User: The target is a YdhG-like domain-containing protein from Mucilaginibacter. Where does this 69-residue minibinder sit on it?

Target: MRTPKNVEEYYSWFPQEAQDAMDDVKRTIYEVMPDAEESISYAIPTYKYKGLLAHFAAYEKHIGLYPGSEAIVVFAEDIAANKFKSAKGSIQFPLNKPMPLDLVRKIVEYRLQENLKAPKKSK

Starting binder: EEEEEEELDEETLDALVDIAVDMAEANGISMEEYLKAGNVEELVALLSNFMSEEEAEAVLEHYAAEQAQ

Co-folded model of the target and the binder:
């Protein structure tokens, strides 16, 4: 198992379809918070602003989003209505369908507002 | 009787467990099957490739507790 040096290297490991999907998700994060901090954590792209906004990863047939378990609970009805697979801390977006950017935006907006209310110190 | 315990918060652990499960699966490894087989040391070693050993142990403890419920 390998850890990329940065998000650009991570993208290069995957087919164009996955790269385009990840770019859609990334663009949406920056639309919500232009000053989001990009890094690699746990070998995957990670975005923070005064706390976690989201991690995401590409897999063979889907993009995984990891926005913290509270966000999964808050948006559980939207997740179920769209029939996305999810777990306690994750949501899966199939690559054979358009990325659900309105849902991604709502999730990241939720994370941002929670971080602004109780910011975790960036050290 | 100190009630203080230093650990990752539960929201973070929930996300890390799912990252670990998903990345193991992408490498052909079922965390559920490995845990049932008692292969805890192998799982810690696997997870330590992309998180700290302390994080890996916490993730596995959290995952195991969820499986026991």
């Amino acid at each position: 198992m390998r850890t990329p040096k940065n998000v650009e290297e991570y993208y290069s490991w995957f087919p164009q379809e996955a790269q385009d999907a990840m770019d859609d998700v990334k663009r949406t994060i920056y639309e919500v918070m232009p000053d989001a901090e990009e890094s690699i954590s746990y070998a995957i792209p990670t975005y923070k602003y005064k706390g976690l906004l989201a991690h995401f990863a590409a897999y063979e047939k889907h993009i995984g989003l990891y926005p913290g378990s509270e966000a999964i609970v808050v948006f559980a009805e939207d997740i179920a209505a769209n029939k996305f697979k999810s777990a306690k801390g994750s949501i899966q977006f199939p690559l054979n369908k358009p990325m659900p950017l309105d849902l991604v935006r709502k999730i990241v907006e939720y994370r941002l507002q929670e971080n602004l209310k109780a910011p975790k110190k960036s050290k | 009787e100190e009630e203080e315990e230093e650990e990752l918060d539960e929201e973070t652990l929930d996300a890390l467990v799912d990252i670990a499960v998903d990345m193991a699966e992408a490498n052909g490894i079922s965390m559920e099957e490995y845990l049932k087989a008692g292969n805890v040391e192998e799982l810690v070693a696997l997870l330590s490739n992309f998180m700290s050993e302390e994080e890996a142990e916490a993730v596995l403890e959290h995952y195991a507790a969820e499986q026991a419920q």

Expert: Every structure and binding verdict here comes from prediction, not measurement. Binder helix 1 lies across target strand residues I44, H55, Y59 and Y66 and reaches the target's K88–S90 loop. Helices 3 and 4 add contacts around target M1 and Y42. Each round is compared with the parent sequence, the best binder so far.

User: What is expected from the binder edits D22V and F50I?

Expert: Binding is predicted to be much impaired. In helix 1, valine cannot keep D22's hydrogen bond to target Y66. In helix 3, I50 trades target M1 for A43. Either change could be costly.

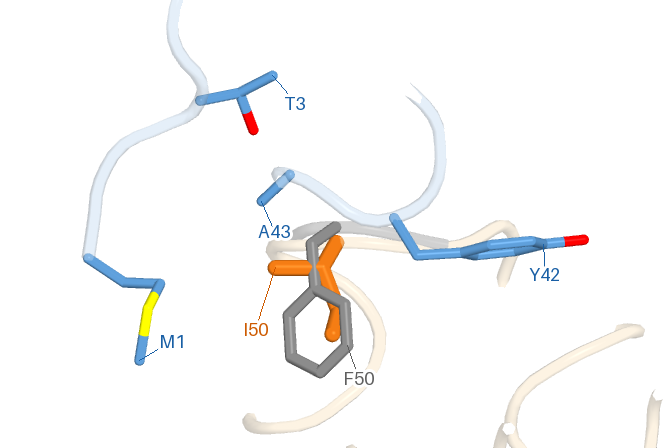
F50I near target M1, Y42 and A43, with the old side chain gray, the new one orange and target residues blue. Only one of the repeated predictions is pictured each time, with dashes for its possible hydrogen bonds; the text counts only contacts that most of the models share.

User: What is the net effect of L16F, I19E and D22H?

Expert: A large predicted loss. The variant cannot be placed reliably, so its contacts are unknown. Putting a charge where I19 in helix 1 meets target I44, H55 and Y66 is a plausible cause.

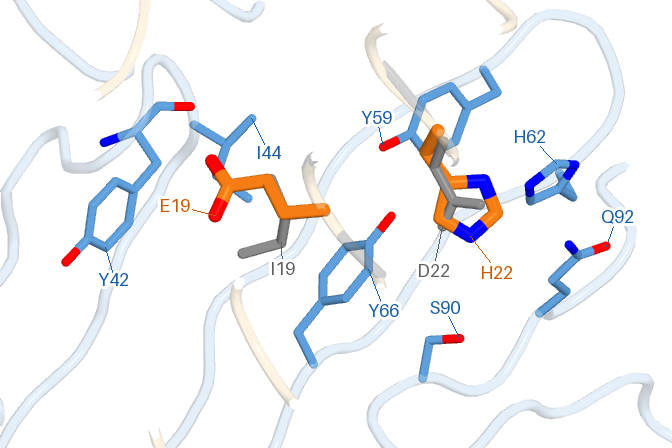
I19E and D22H laid onto the parent's pose, near target I44, Y59 and Y66.

User: Would E11W with I19F be preferred?

Expert: No, the parent sequence is predicted to bind better. The binder shifts, and W11 in helix 1 meets target Y42, H55 and Y66, giving up a salt bridge to target R111. F19 exchanges target H55 for Y42. The large rings may not fit the original arrangement.

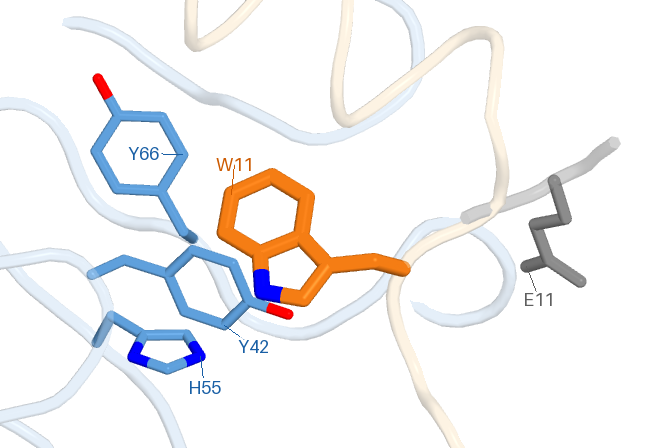
E11W near target Y42, H55 and Y66, with the old binder laid onto the new pose.

User: Could D14Q, L16A and F50M boost affinity?

Expert: No, a reduction is predicted. Neutral Q14 in helix 1 loses the salt bridge to target K88 and the hydrogen bond to target S69, which may explain it. A16 still touches target Y42, while M50 swaps target M1 for A43.

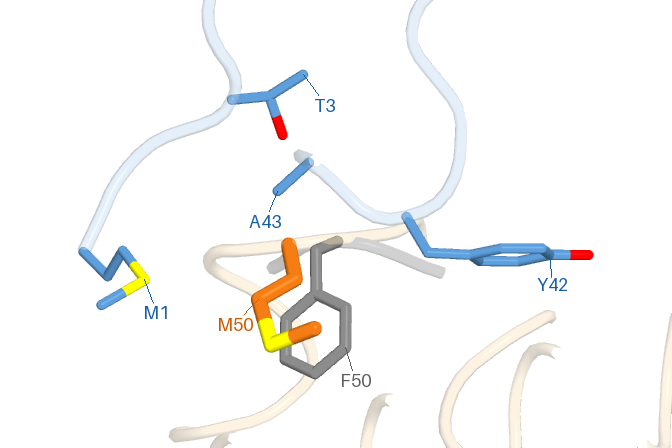
F50M near target M1, Y42 and A43.

User: Where does E11K with A15I land?

Expert: Above the parent sequence in predicted binding, so both edits carry forward. K11 gives up target R111 but turns a like-charge encounter with target E70 into a salt bridge. One helical turn along, I15 rests against target G68, which alanine only grazes. Both may help.

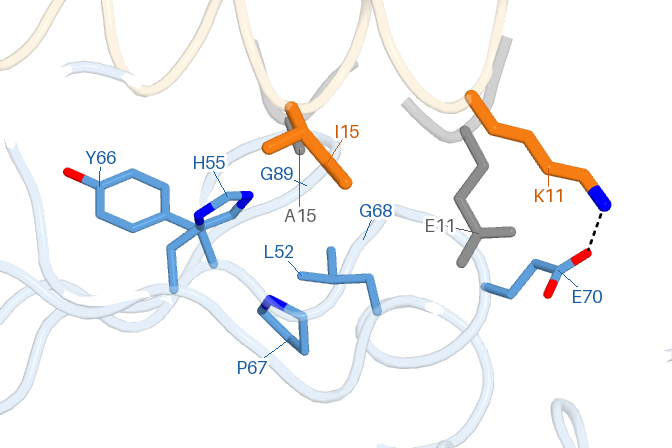
E11K and A15I near target Y66, G68 and E70.

User: How do M23L and L46F affect complex formation?

Expert: It is predicted to be favored, making this the parent sequence. L23 in helix 1 keeps target M1 and adds Y59. F46 in helix 3 reaches target M1, where the parent's leucine has no stable contact. Fuller hydrophobic packing is a likely reason.

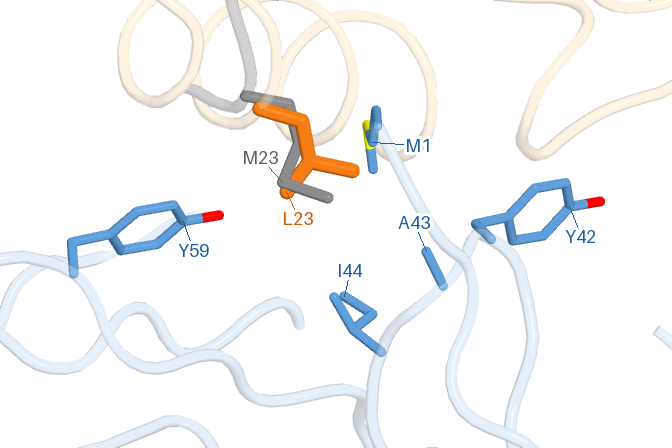
M23L near target M1, I44 and Y59.

User: What is expected from E5D, D22F and E55Q?

Expert: Much weaker predicted binding. F22 lies against target A57 and Y59 but cannot hydrogen bond to Y66, and Q55 in helix 4 loses the hydrogen bond to target Y42. The added ring apparently cannot make up for these polar links. Binder loop position 5 stays off the interface.

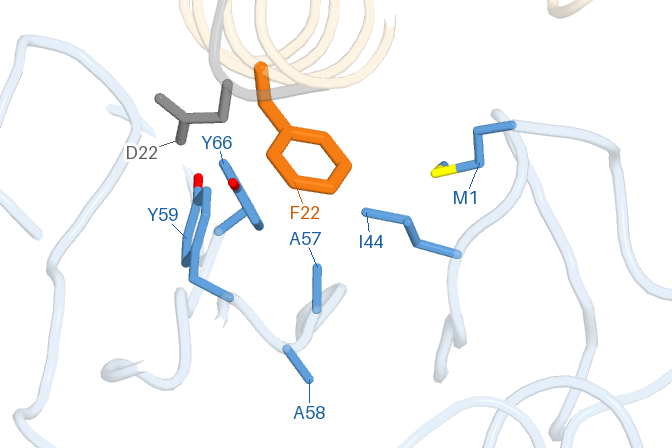
D22F near target A57, Y59 and Y66.

User: What is the net effect of E7K, D9T and I19V?

Expert: A large computed loss. The shorter V19 no longer reaches target H55, and binder L23 loses target M1. Loop positions 7 and 9 have little contact before or after, so suspicion falls on valine, though it is not tested alone.

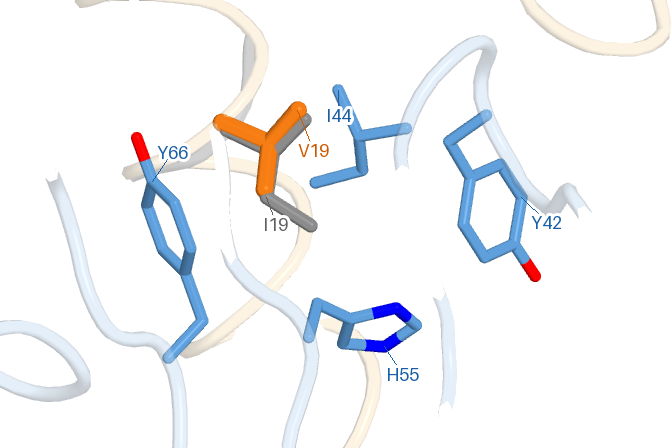
I19V near target I44, H55 and Y66.

User: Would K11R, D14S and I15M be preferred?

Expert: No, predicted binding is about equal, and the parent sequence stays. R11 keeps the salt bridge to target E70. S14 loses the one to target K88, while M15 extends beyond target G68 to L52, H55 and Y66. Gain and loss may cancel.

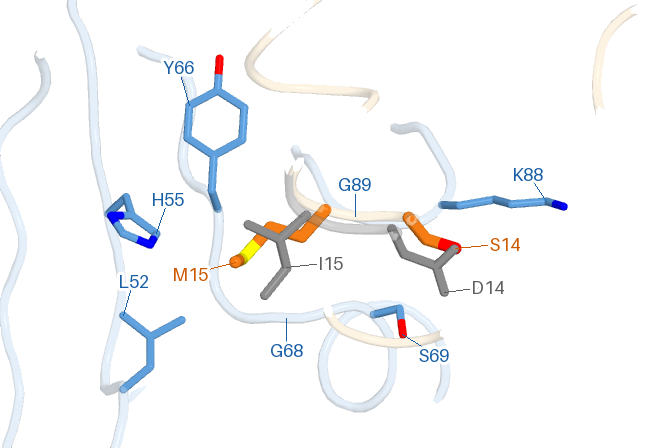
I15M and D14S near target L52, H55, G68 and K88.

User: Could K11E with D18S strengthen binding?

Expert: No, it is expected to weaken. E11 regains target R111 but again faces the negative charge of target E70. In helix 1, D18 hydrogen bonds to the target's K88–S90 backbone and S90 side chain, whereas the shorter S18 bonds only to G89. Both edits plausibly contribute.

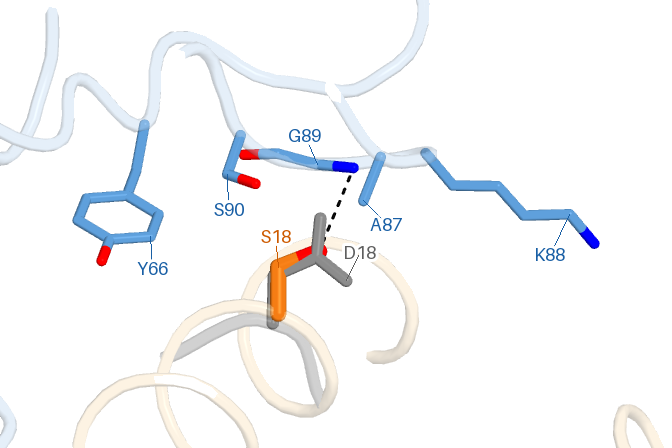
D18S near target Y66, K88, G89 and S90.

User: Where does D14E with A26F land?

Expert: Below the parent sequence in the predictions. E14 keeps the salt bridge to target K88, and F26 in helix 1 adds target M1 and F14 to Y59. However, binder F46 loses target M1, and binder E66 loses its bridge to target K88. The larger side chains may compete with existing partners.

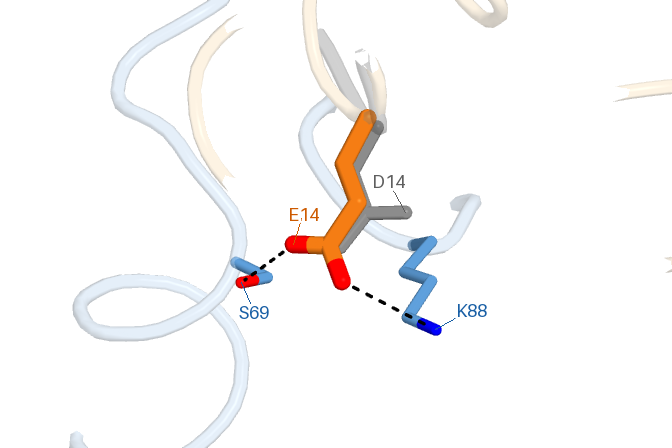
D14E near target S69 and K88.

User: What do I19F and F50Y do to complex formation?

Expert: It is predicted to be strongly disfavored. F19 again exchanges target H55 for Y42, and Y50 loses target M1 and Y42, keeping only A43. Extra bulk and a polar hydroxyl may disturb closely fitted surfaces.

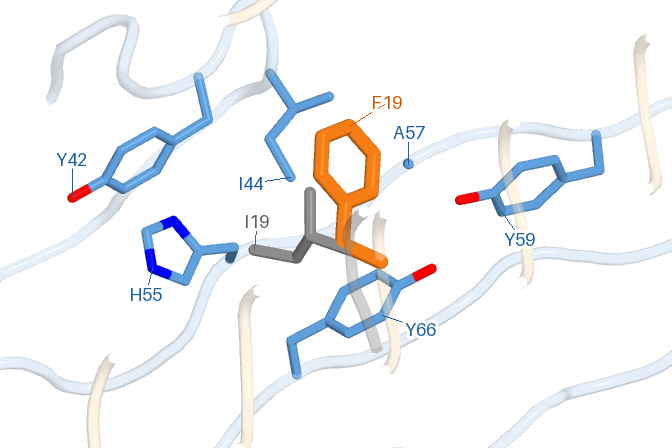
I19F near target Y42, I44, H55 and Y66.

User: What is expected from E1G, N39R and N49S?

Expert: Predicted binding improves, and all three join the parent sequence. Where N49 in helix 3 only brushes the target, S49 nestles against target M1, hydrogen bonds to its backbone and makes a backbone hydrogen bond with target T3. Binder L23 also gains target I44. Loop positions 1 and 39 stay off the interface, so serine is the likeliest contributor, though it is not isolated.

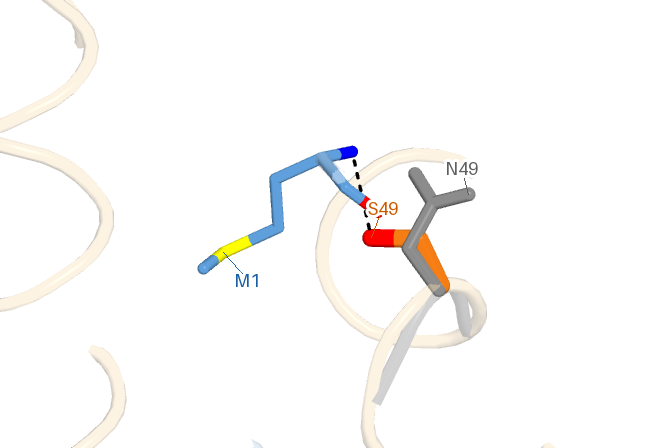
N49S beside target M1.

User: What is the net effect of L23M, F46L and S49N?

Expert: A predicted loss. M23 lets go of target I44 and Y59, and N49 loses the hydrogen bonds to target M1 and T3. L46 still touches target M1, suggesting that the other two reversions matter more.

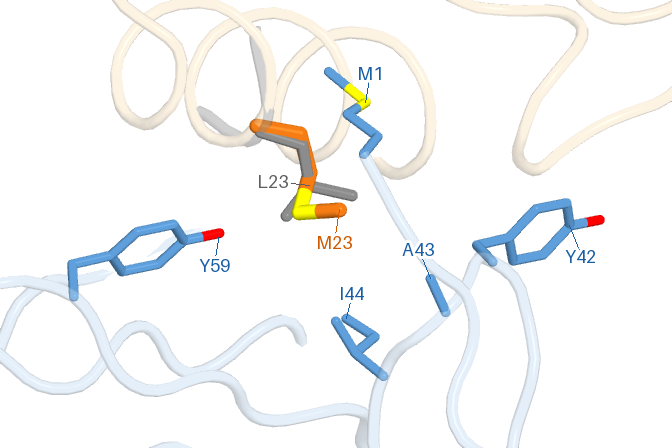
L23M near target M1, I44 and Y59.

User: Would D14A, D22N and L23M be preferred?

Expert: No, the parent sequence is predicted to bind far better. A14 cannot form the salt bridge to target K88, M23 loses target Y59, and binder S49 detaches from target M1 and T3. N22 keeps the hydrogen bond to target Y66, so the contacts do not reveal whether its lost charge matters.

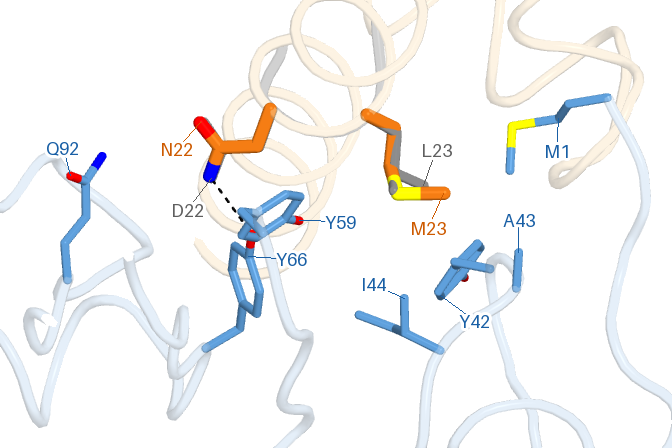
L23M and D22N near target M1, I44, Y59 and Y66.

User: Could E54D with E66L boost affinity?

Expert: No, predicted binding stays about level, and the parent sequence is kept. In helix 4, position 54 makes no lasting contact either way. L66 gives up the salt bridge to target K88, which seems dispensable, perhaps because binder D14 also pairs with that lysine.

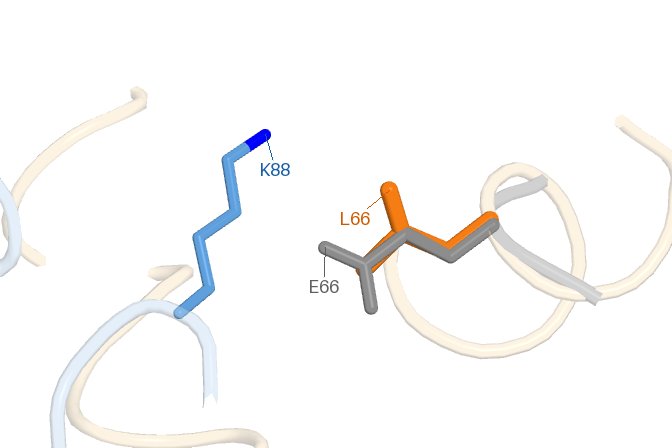
E66L near target K88.

User: Which design is best overall, and what does this target want from a binder?

Expert: The best carries E1G, E11K, A15I, M23L, N39R, L46F and N49S. It is predicted to bind far better than the start, with a confidently modelled interface.

Final binder: GEEEEEELDEKTLDILVDIAVDLAEANGISMEEYLKAGRVEELVAFLSSFMSEEEAEAVLEHYAAEQAQ

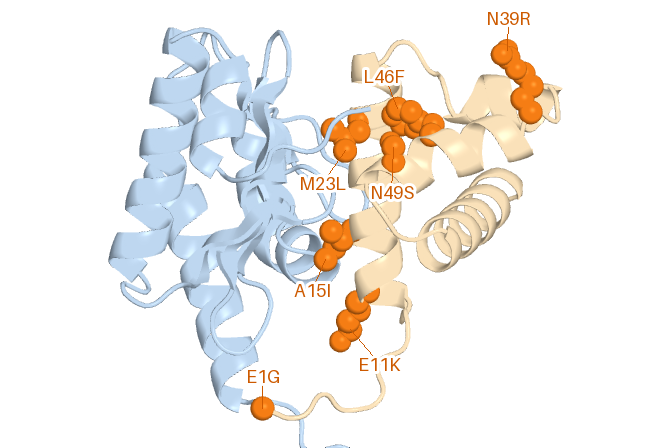
The final complex, with the target pale blue, the binder pale orange and side chains that differ from the start as orange spheres.

Because the edits come in groups, preferences at single positions are inferences. The predictions favor a binder helix 1 with an aliphatic center: I15 against target G68, I19 against target I44, H55 and Y66, and L23 against target M1, I44 and Y59. Around it, they favor a positive charge at binder position 11 for target E70, and aspartates at 14, 18 and 22 for target K88, the G89–S90 loop and Y66, respectively. Elsewhere on the binder, they favor F46 and a small, polar S49 by target M1, with F50 and a hydrogen-bonding E55 on target Y42.

They disfavor designs that shrink, enlarge or charge binder I19, shorten D18, replace D22 or F50, crowd position 26, or return an acid to the position facing target E70.